# Side-chain swaps in a nanobody against a DUF4258 protein

The target is a DUF4258 domain-containing protein from Synechococcales.

Target sequence: MQFSQHALDKCALYGVNPELVQDALASGETFLDLNRGGSRARVFEFLDRPWVAVLTPDDARVITVYPTDQRTVEARRAGGRWLFLNR

Starting nanobody (the binder), numbered sequentially: QVQLVESGGGLVQAGGSLRLSCAASGYTSSIGAAGWYRQAPGKERELVAGISRSGGATYYADSVKGRFTISRDNAKNTVYLQMNSLKPEDTAVYYCAADSATPKRLAYWGQGTQVTVSS

All structures and changes in binding described here were predicted, not measured.

## Ala34→Val, Ser52→Asn, Ala101→Pro

Computed binding went up with these swaps, one in each CDR. In CDR2, Ser52 had only grazed the target, whereas Asn52 rested against target Leu34 and hydrogen-bonded to target Asn35. Its longer amide side chain plausibly helped, though no swap was tested alone. Val34, like the alanine, hardly reached target Leu83. Pro101 gave up contact with target Ala78, and its CDR3 neighbours lost contacts with target Glu74 and Arg77. The variant became the incumbent, the best design so far.

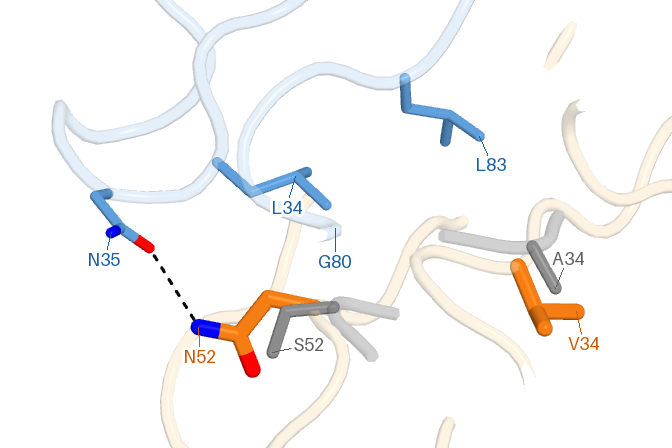
Ser52→Asn and Ala34→Val, with old side chains gray, new ones orange, and target Leu34, Asn35, Gly80 and Leu83 blue. In every panel, a dashed line is a polar contact in that particular model; the description keeps to bonds found in a majority of the models.

## Pro103→Ser, Leu106→Pro

This CDR3 pair came out ahead in the prediction. Pro103 had made no lasting contact, but Ser103 hydrogen-bonded to target Glu74 and lay against target Arg77. A hydroxyl suits the carboxylate on that helix, which may explain the gain. Position 106 contributed little directly as either residue, while framework Trp109 gained a hydrogen bond to the backbone of target Arg87. Both swaps were kept.

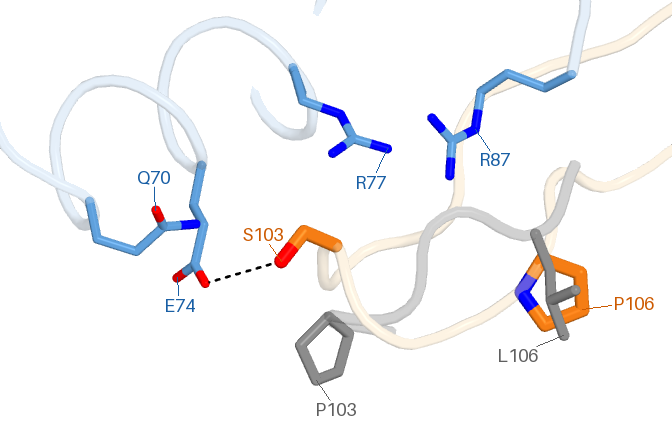
Pro103→Ser and Leu106→Pro with target Gln70, Glu74, Arg77 and Arg87.

## Gly35→Pro, Gly50→Leu, Ile51→Phe

Predicted binding was greatly reduced, and the variant could not be placed reliably on the target. Gly35 in CDR1 and Gly50 in CDR2 had lain at the edge of contact with target Leu83, and Ile51 near target Leu34. Larger side chains may not have fitted, and proline also restricts the backbone. The incumbent stayed.

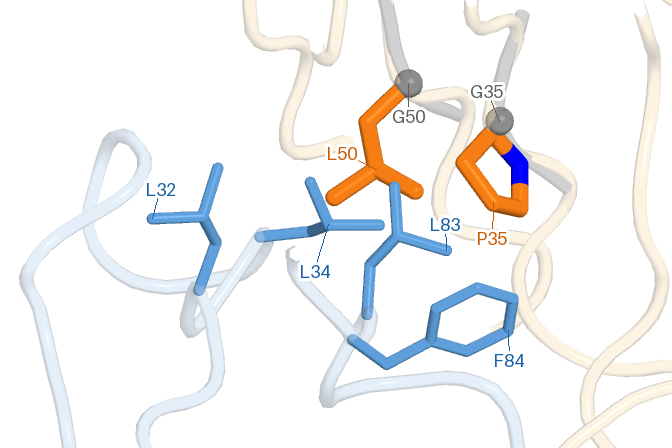
Gly50→Leu and Gly35→Pro laid onto the incumbent's pose, with target Leu32, Leu34, Leu83 and Phe84.

## Ala33→Met, Ile51→Ser, Ser100→Gly, Ser103→Gly

The variant ranked far lower, had no dependable modelled complex, and was dropped. Ala33 in CDR1 had nestled against target Gly80 and Leu83, where methionine may have been too long. The glycines removed Ser103's hydrogen-bonding hydroxyl and probably loosened CDR3, while Ser51 took hydrophobic bulk from CDR2.

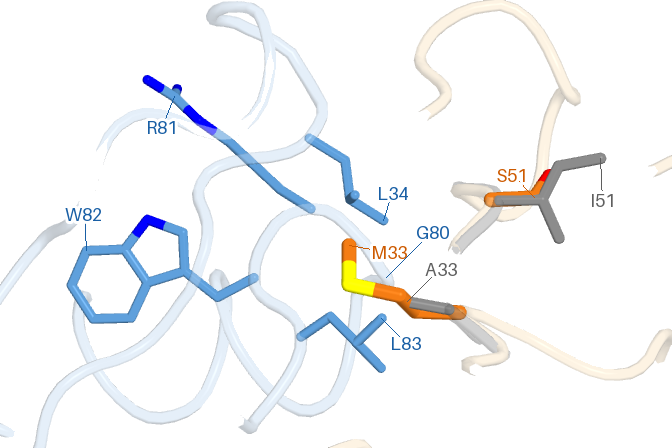
Ala33→Met and Ile51→Ser laid onto the incumbent's pose, with target Leu34, Gly80 and Leu83.

## Ala33→Phe, Asn52→Ser, Pro101→Ala, Lys104→Arg

Computed binding fell steeply, leaving the binder's position uncertain. Phe33 put a ring where a methyl group had met target Gly80 and Leu83, and Ser52 removed the amide that had bonded to target Asn35. Either could have hurt, whereas CDR3 positions 101 and 104 had little contact to lose. Nothing was kept.

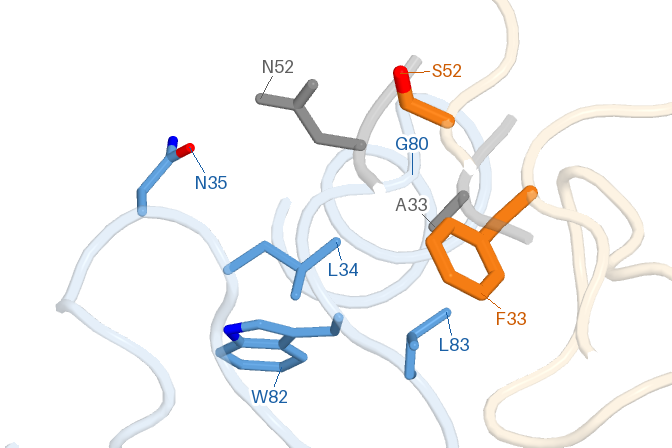
Ala33→Phe and Asn52→Ser with target Leu34, Asn35, Gly80 and Leu83.

## Gly50→Ala, Arg53→Gln, Ser103→Arg

These swaps finished far behind in the prediction and were discarded. Arg103 replaced the hydrogen bond to target Glu74 with a positive charge close to target Arg77, a likely repulsion. In CDR2, Arg53 had hydrogen-bonded to the backbone of target Ala78, Gly79 and Gly80, but Gln53 merely leaned on Gly79. Ala50 added only glancing contact. Binder Asn52 also lost its hydrogen bond, and framework Leu47 left target Leu32 and Leu83.

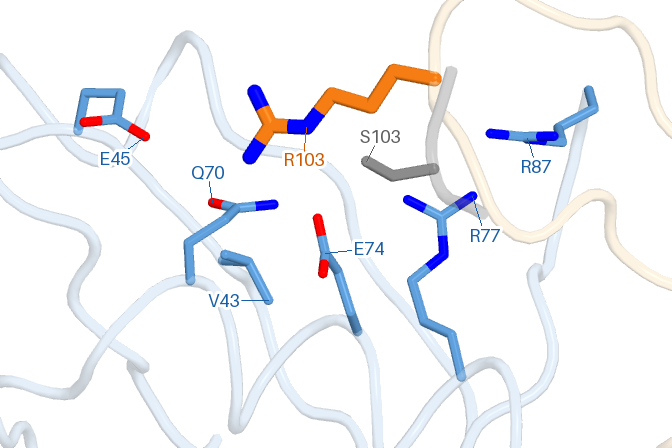
Ser103→Arg with target Gln70, Glu74 and Arg77 among the surrounding residues.

## Ala33→Gly, Gly50→Ala

Predicted binding was reduced, so the incumbent stood. Without its methyl group, position 33 only skimmed target Gly80 and Leu83. Ala50 did meet target Leu34, but binder Asn52 lost both that leucine and its bond to target Asn35. That bond had vanished in both Ala50 variants, suggesting that even a methyl group there could shift CDR2.

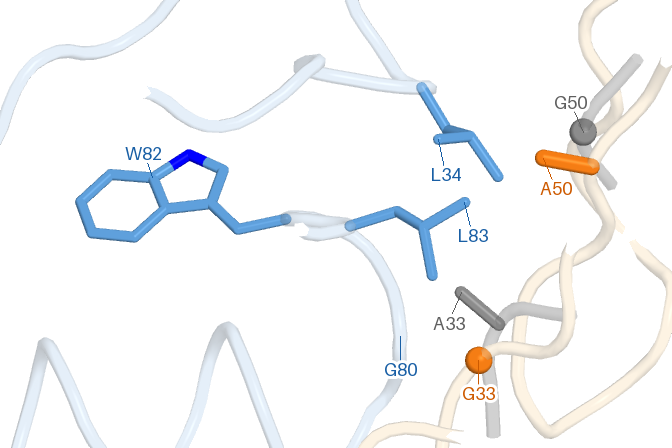
Ala33→Gly and Gly50→Ala with target Leu34, Gly80, Trp82 and Leu83.

## Ala33→Ile, Val34→Met, Pro106→Leu, Ala107→Thr

A large drop in computed binding followed, with no trustworthy arrangement of the two chains. Branched side chains replaced two alanines in direct contact: Ala33 against target Gly80 and Leu83, and Ala107 in CDR3 against target Phe84. Crowding was a plausible cause, since positions 34 and 106 had scarcely engaged the target. The swaps were not kept.

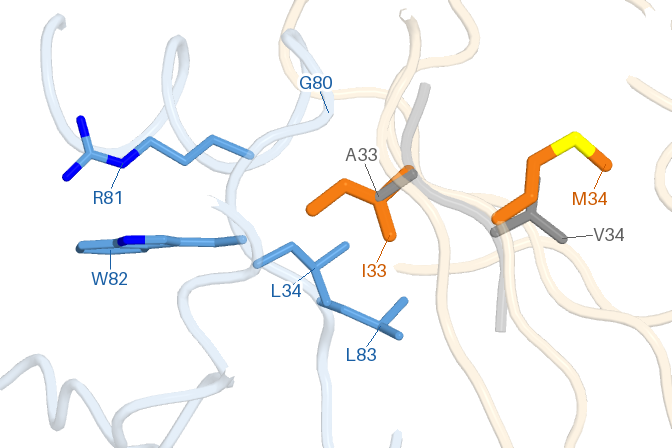
Ala33→Ile and Val34→Met laid onto the incumbent's pose, with target Gly80, Arg81 and Leu83.

## Tyr59→Trp, Asp99→Leu, Lys104→Arg, Ala107→Ser

Predicted binding was improved. In CDR3, Asp99 had formed salt bridges with target Arg77 and Arg87 and touched target Phe84. Leu99 gave up the bridges and settled among target Phe31, Arg77, Trp82 and Phe84. Covering aromatic surface may have been worth more than charge pairing, which must compete with water.

In CDR2, the larger Trp59 kept target Leu32 and also reached target Leu34. Ser107 lost the alanine's contact with target Phe84, and Arg104 stayed clear of the interface. The swaps entered the incumbent together, their separate effects unknown.

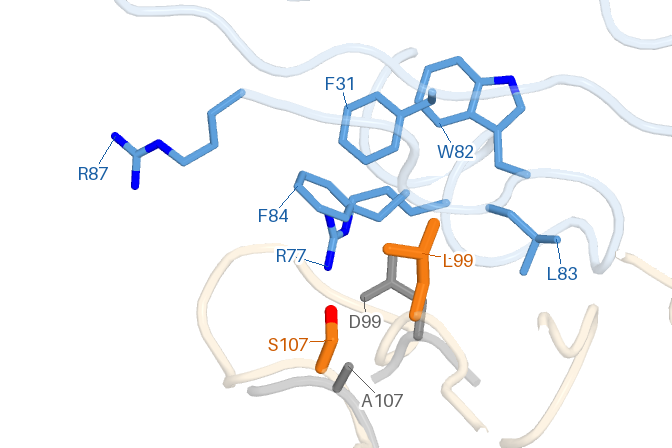
Asp99→Leu and Ala107→Ser with target Phe31, Arg77, Trp82, Phe84 and Arg87.

## Ala33→Val, Ser100→Asn, Ser107→Asp

This combination ranked much lower and gave no reliable binding geometry. Ala33 had been lying against target Arg81 and Leu83, and valine again added bulk there. In CDR3, Ser100 had hydrogen-bonded to target Arg77, while Ser107 had only brushed it. The variant alone could not separate these changes, and it was dropped.

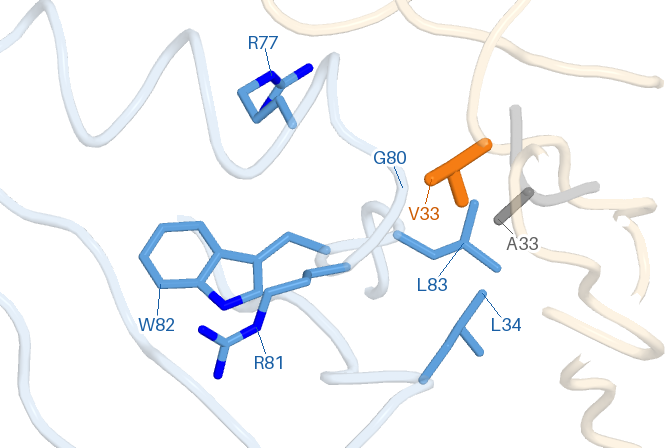
Ala33→Val with target Gly80, Arg81, Trp82 and Leu83.

## Gly50→Arg, Leu99→Trp, Ser100→Trp

Computed binding went down sharply, and the complex could not be modelled with confidence. Each swap enlarged a side chain. Arg50 brought charge near target Leu34 and Leu83, Trp99 may have overfilled the aromatic site that leucine occupied, and Trp100 removed a hydroxyl bonded to target Arg77. The incumbent was unchanged.

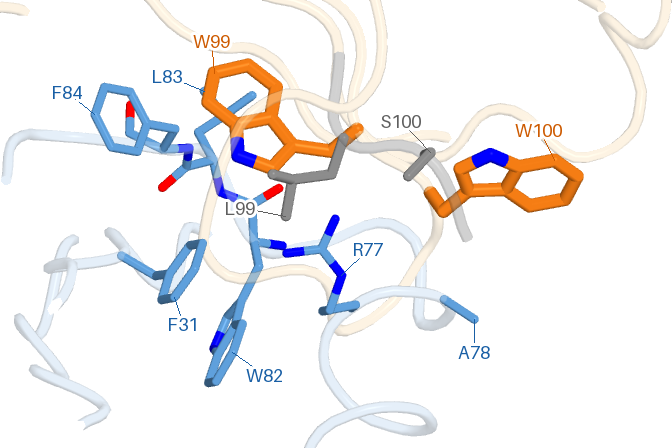
Ser100→Trp and Leu99→Trp laid onto the incumbent's pose, with target Phe31, Arg77, Trp82 and Phe84.

## Ser100→Asn, Ser103→Pro, Ser107→Asp

The prediction put this CDR3 variant ahead, and it became the incumbent. Asp107 formed a salt bridge with target Arg77, which Asn100 still held through its backbone, though the side-chain bond was gone. Pro103 traded hydrogen bonds to target Gln70 and Glu74 for close contact with target Glu74 and Arg77. The new charge pair, and perhaps a stiffer loop, may have outweighed those losses.

Asn100 and Asp107 had also appeared alongside Val33. Their tolerance here cast suspicion on that valine, although Pro103 also differed between the variants.

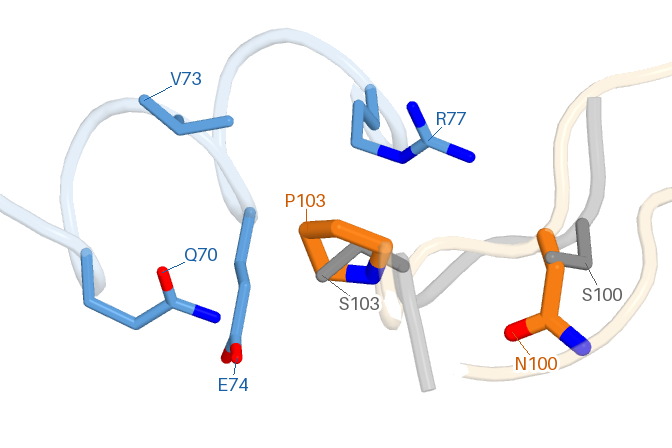
Ser103→Pro and Ser100→Asn with target Gln70, Val73, Glu74 and Arg77.

## Val34→Gln, Asn52→Ser, Arg53→Thr

The variant fell well behind in the prediction and was set aside. Ser52 lost the bond to target Asn35 and most contact with target Leu34. Thr53 kept the backbone-to-backbone bond with target Gly80 but not arginine's bond to the backbone of target Ala78. Gln34 remained peripheral, while binder Ala33 lost target Gly80 and Arg81. A new salt bridge from binder Asp107 to target Arg87 apparently could not offset the shortened CDR2 side chains.

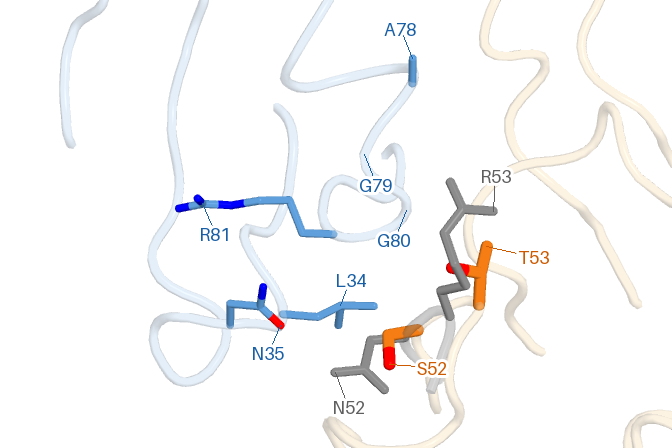
Arg53→Thr and Asn52→Ser with target Leu34, Asn35, Ala78 and Gly80.

## Leu99→Glu, Pro101→Glu

Predicted binding dropped markedly with these CDR3 acids. Glu99 formed salt bridges with target Arg77 and Arg87 and still touched target Phe84, but lost target Phe31 and Trp82. Glu101 lost proline's contact with target Ala78. As in the earlier move away from Asp99, the result suggested that hydrophobic contact mattered more there than charge. Neither swap was kept.

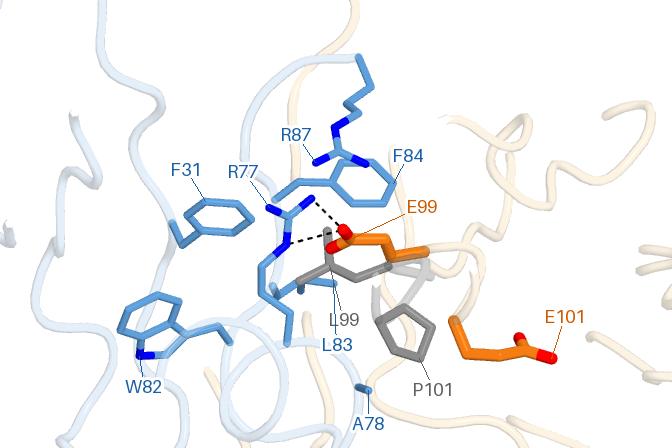
Leu99→Glu and Pro101→Glu with target Phe31, Arg77, Ala78, Trp82 and Arg87.

## Gly35→Pro, Gly50→Asp, Asn52→Gly, Leu99→Pro

Ranking far below the incumbent, this variant had no credible docked position and was discarded. It removed both Asn52's amide and Leu99's reach into the target's aromatic site. Asp50 added charge near target Leu34 and Leu83, and the prolines may have distorted the binder's backbone.

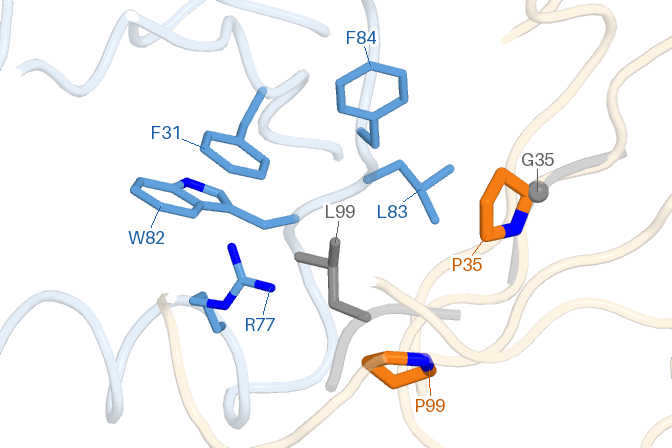
Leu99→Pro and Gly35→Pro laid onto the incumbent's pose, with target Phe31, Trp82, Leu83 and Phe84.

## Ala33→Ile, Val34→Met, Leu99→Asp, Asn100→Ser

Computed binding was far weaker, and the binder's placement was unresolved. Ile33 probably crowded target Gly80, Arg81 and Leu83, while Asp99 withdrew hydrophobic bulk from the aromatic site. Position 34 had been peripheral, and Ser100 had served in earlier incumbents, making those swaps less likely causes. The incumbent remained.

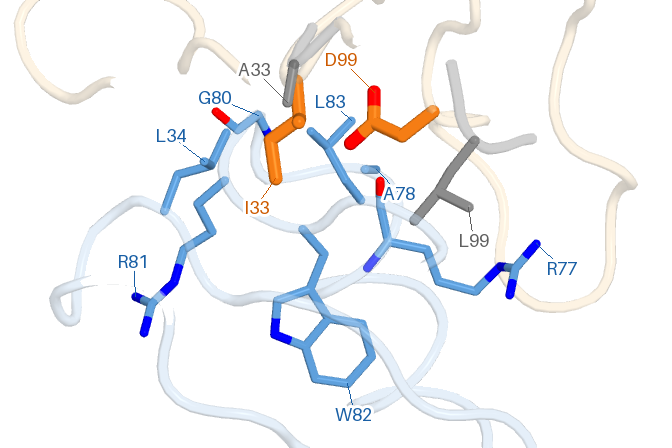
Ala33→Ile and Leu99→Asp laid onto the incumbent's pose, with target Arg77, Gly80, Trp82 and Leu83.

## Arg53→Leu, Pro101→Arg, Thr102→Asn

These swaps came out far behind in the prediction, without a convincing complex, and were dropped. Leucine's side chain could not hydrogen-bond to the backbone of target Ala78, a contact Arg53 had made. In CDR3, Arg101 replaced a compact ring against that alanine with a long cation near target Arg77. Thr102 had made little contact, so its replacement's effect was unclear.

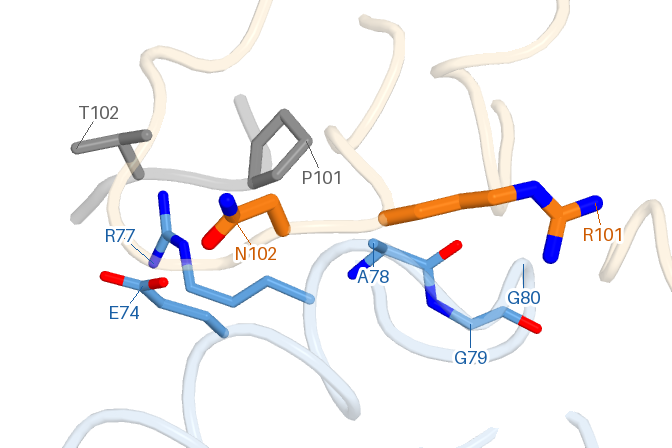
Pro101→Arg and Thr102→Asn laid onto the incumbent's pose, with target Glu74, Arg77 and Ala78.

## The final design and what the target wants

The best design came from Ser100→Asn, Ser103→Pro and Ser107→Asp. It ranked far higher than the start and had a confidently predicted interface. It also carried Val34, Asn52, Trp59, Leu99, Pro101, Arg104 and Pro106, while Pro103 restored the starting residue.

Final sequence: QVQLVESGGGLVQAGGSLRLSCAASGYTSSIGAVGWYRQAPGKERELVAGINRSGGATWYADSVKGRFTISRDNAKNTVYLQMNSLKPEDTAVYYCAALNPTPRRPDYWGQGTQVTVSS

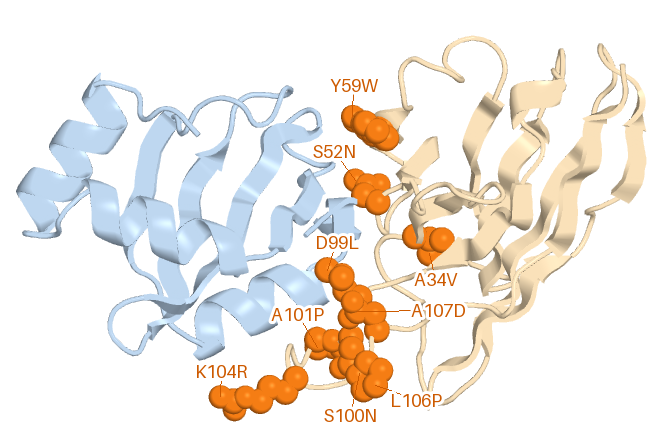
The whole final complex, with the target pale blue, the binder pale orange, and side chains that differ from the start as orange spheres.

The predictions favored hydrophobic cover for the target's strands. Binder Leu99 met target Phe31, Trp82 and Phe84, and binder Trp59 and Ala57 met target Leu32 and Leu34, respectively. The untouched framework contributed Tyr37 against target Phe84 and Leu47 against target Leu83 and Leu85.

They also favored polar side chains with enough reach: binder Asn52 for target Asn35, and binder Arg53 for the backbone at target Ala78. On the helix, target Arg77 was paired with binder Asp107 and the backbone of Asn100, with compact Pro101 and Pro103 alongside. Serine also served at 103.

Small residues were preferred at binder positions 33 (alanine), 35 and 50 (glycine). Every swap was tested in combination, so these lessons remain inferences. The predictions argued against bulk at those small positions, shorter side chains at 52 and 53, an acid in place of Leu99, and positive charge close to target Arg77.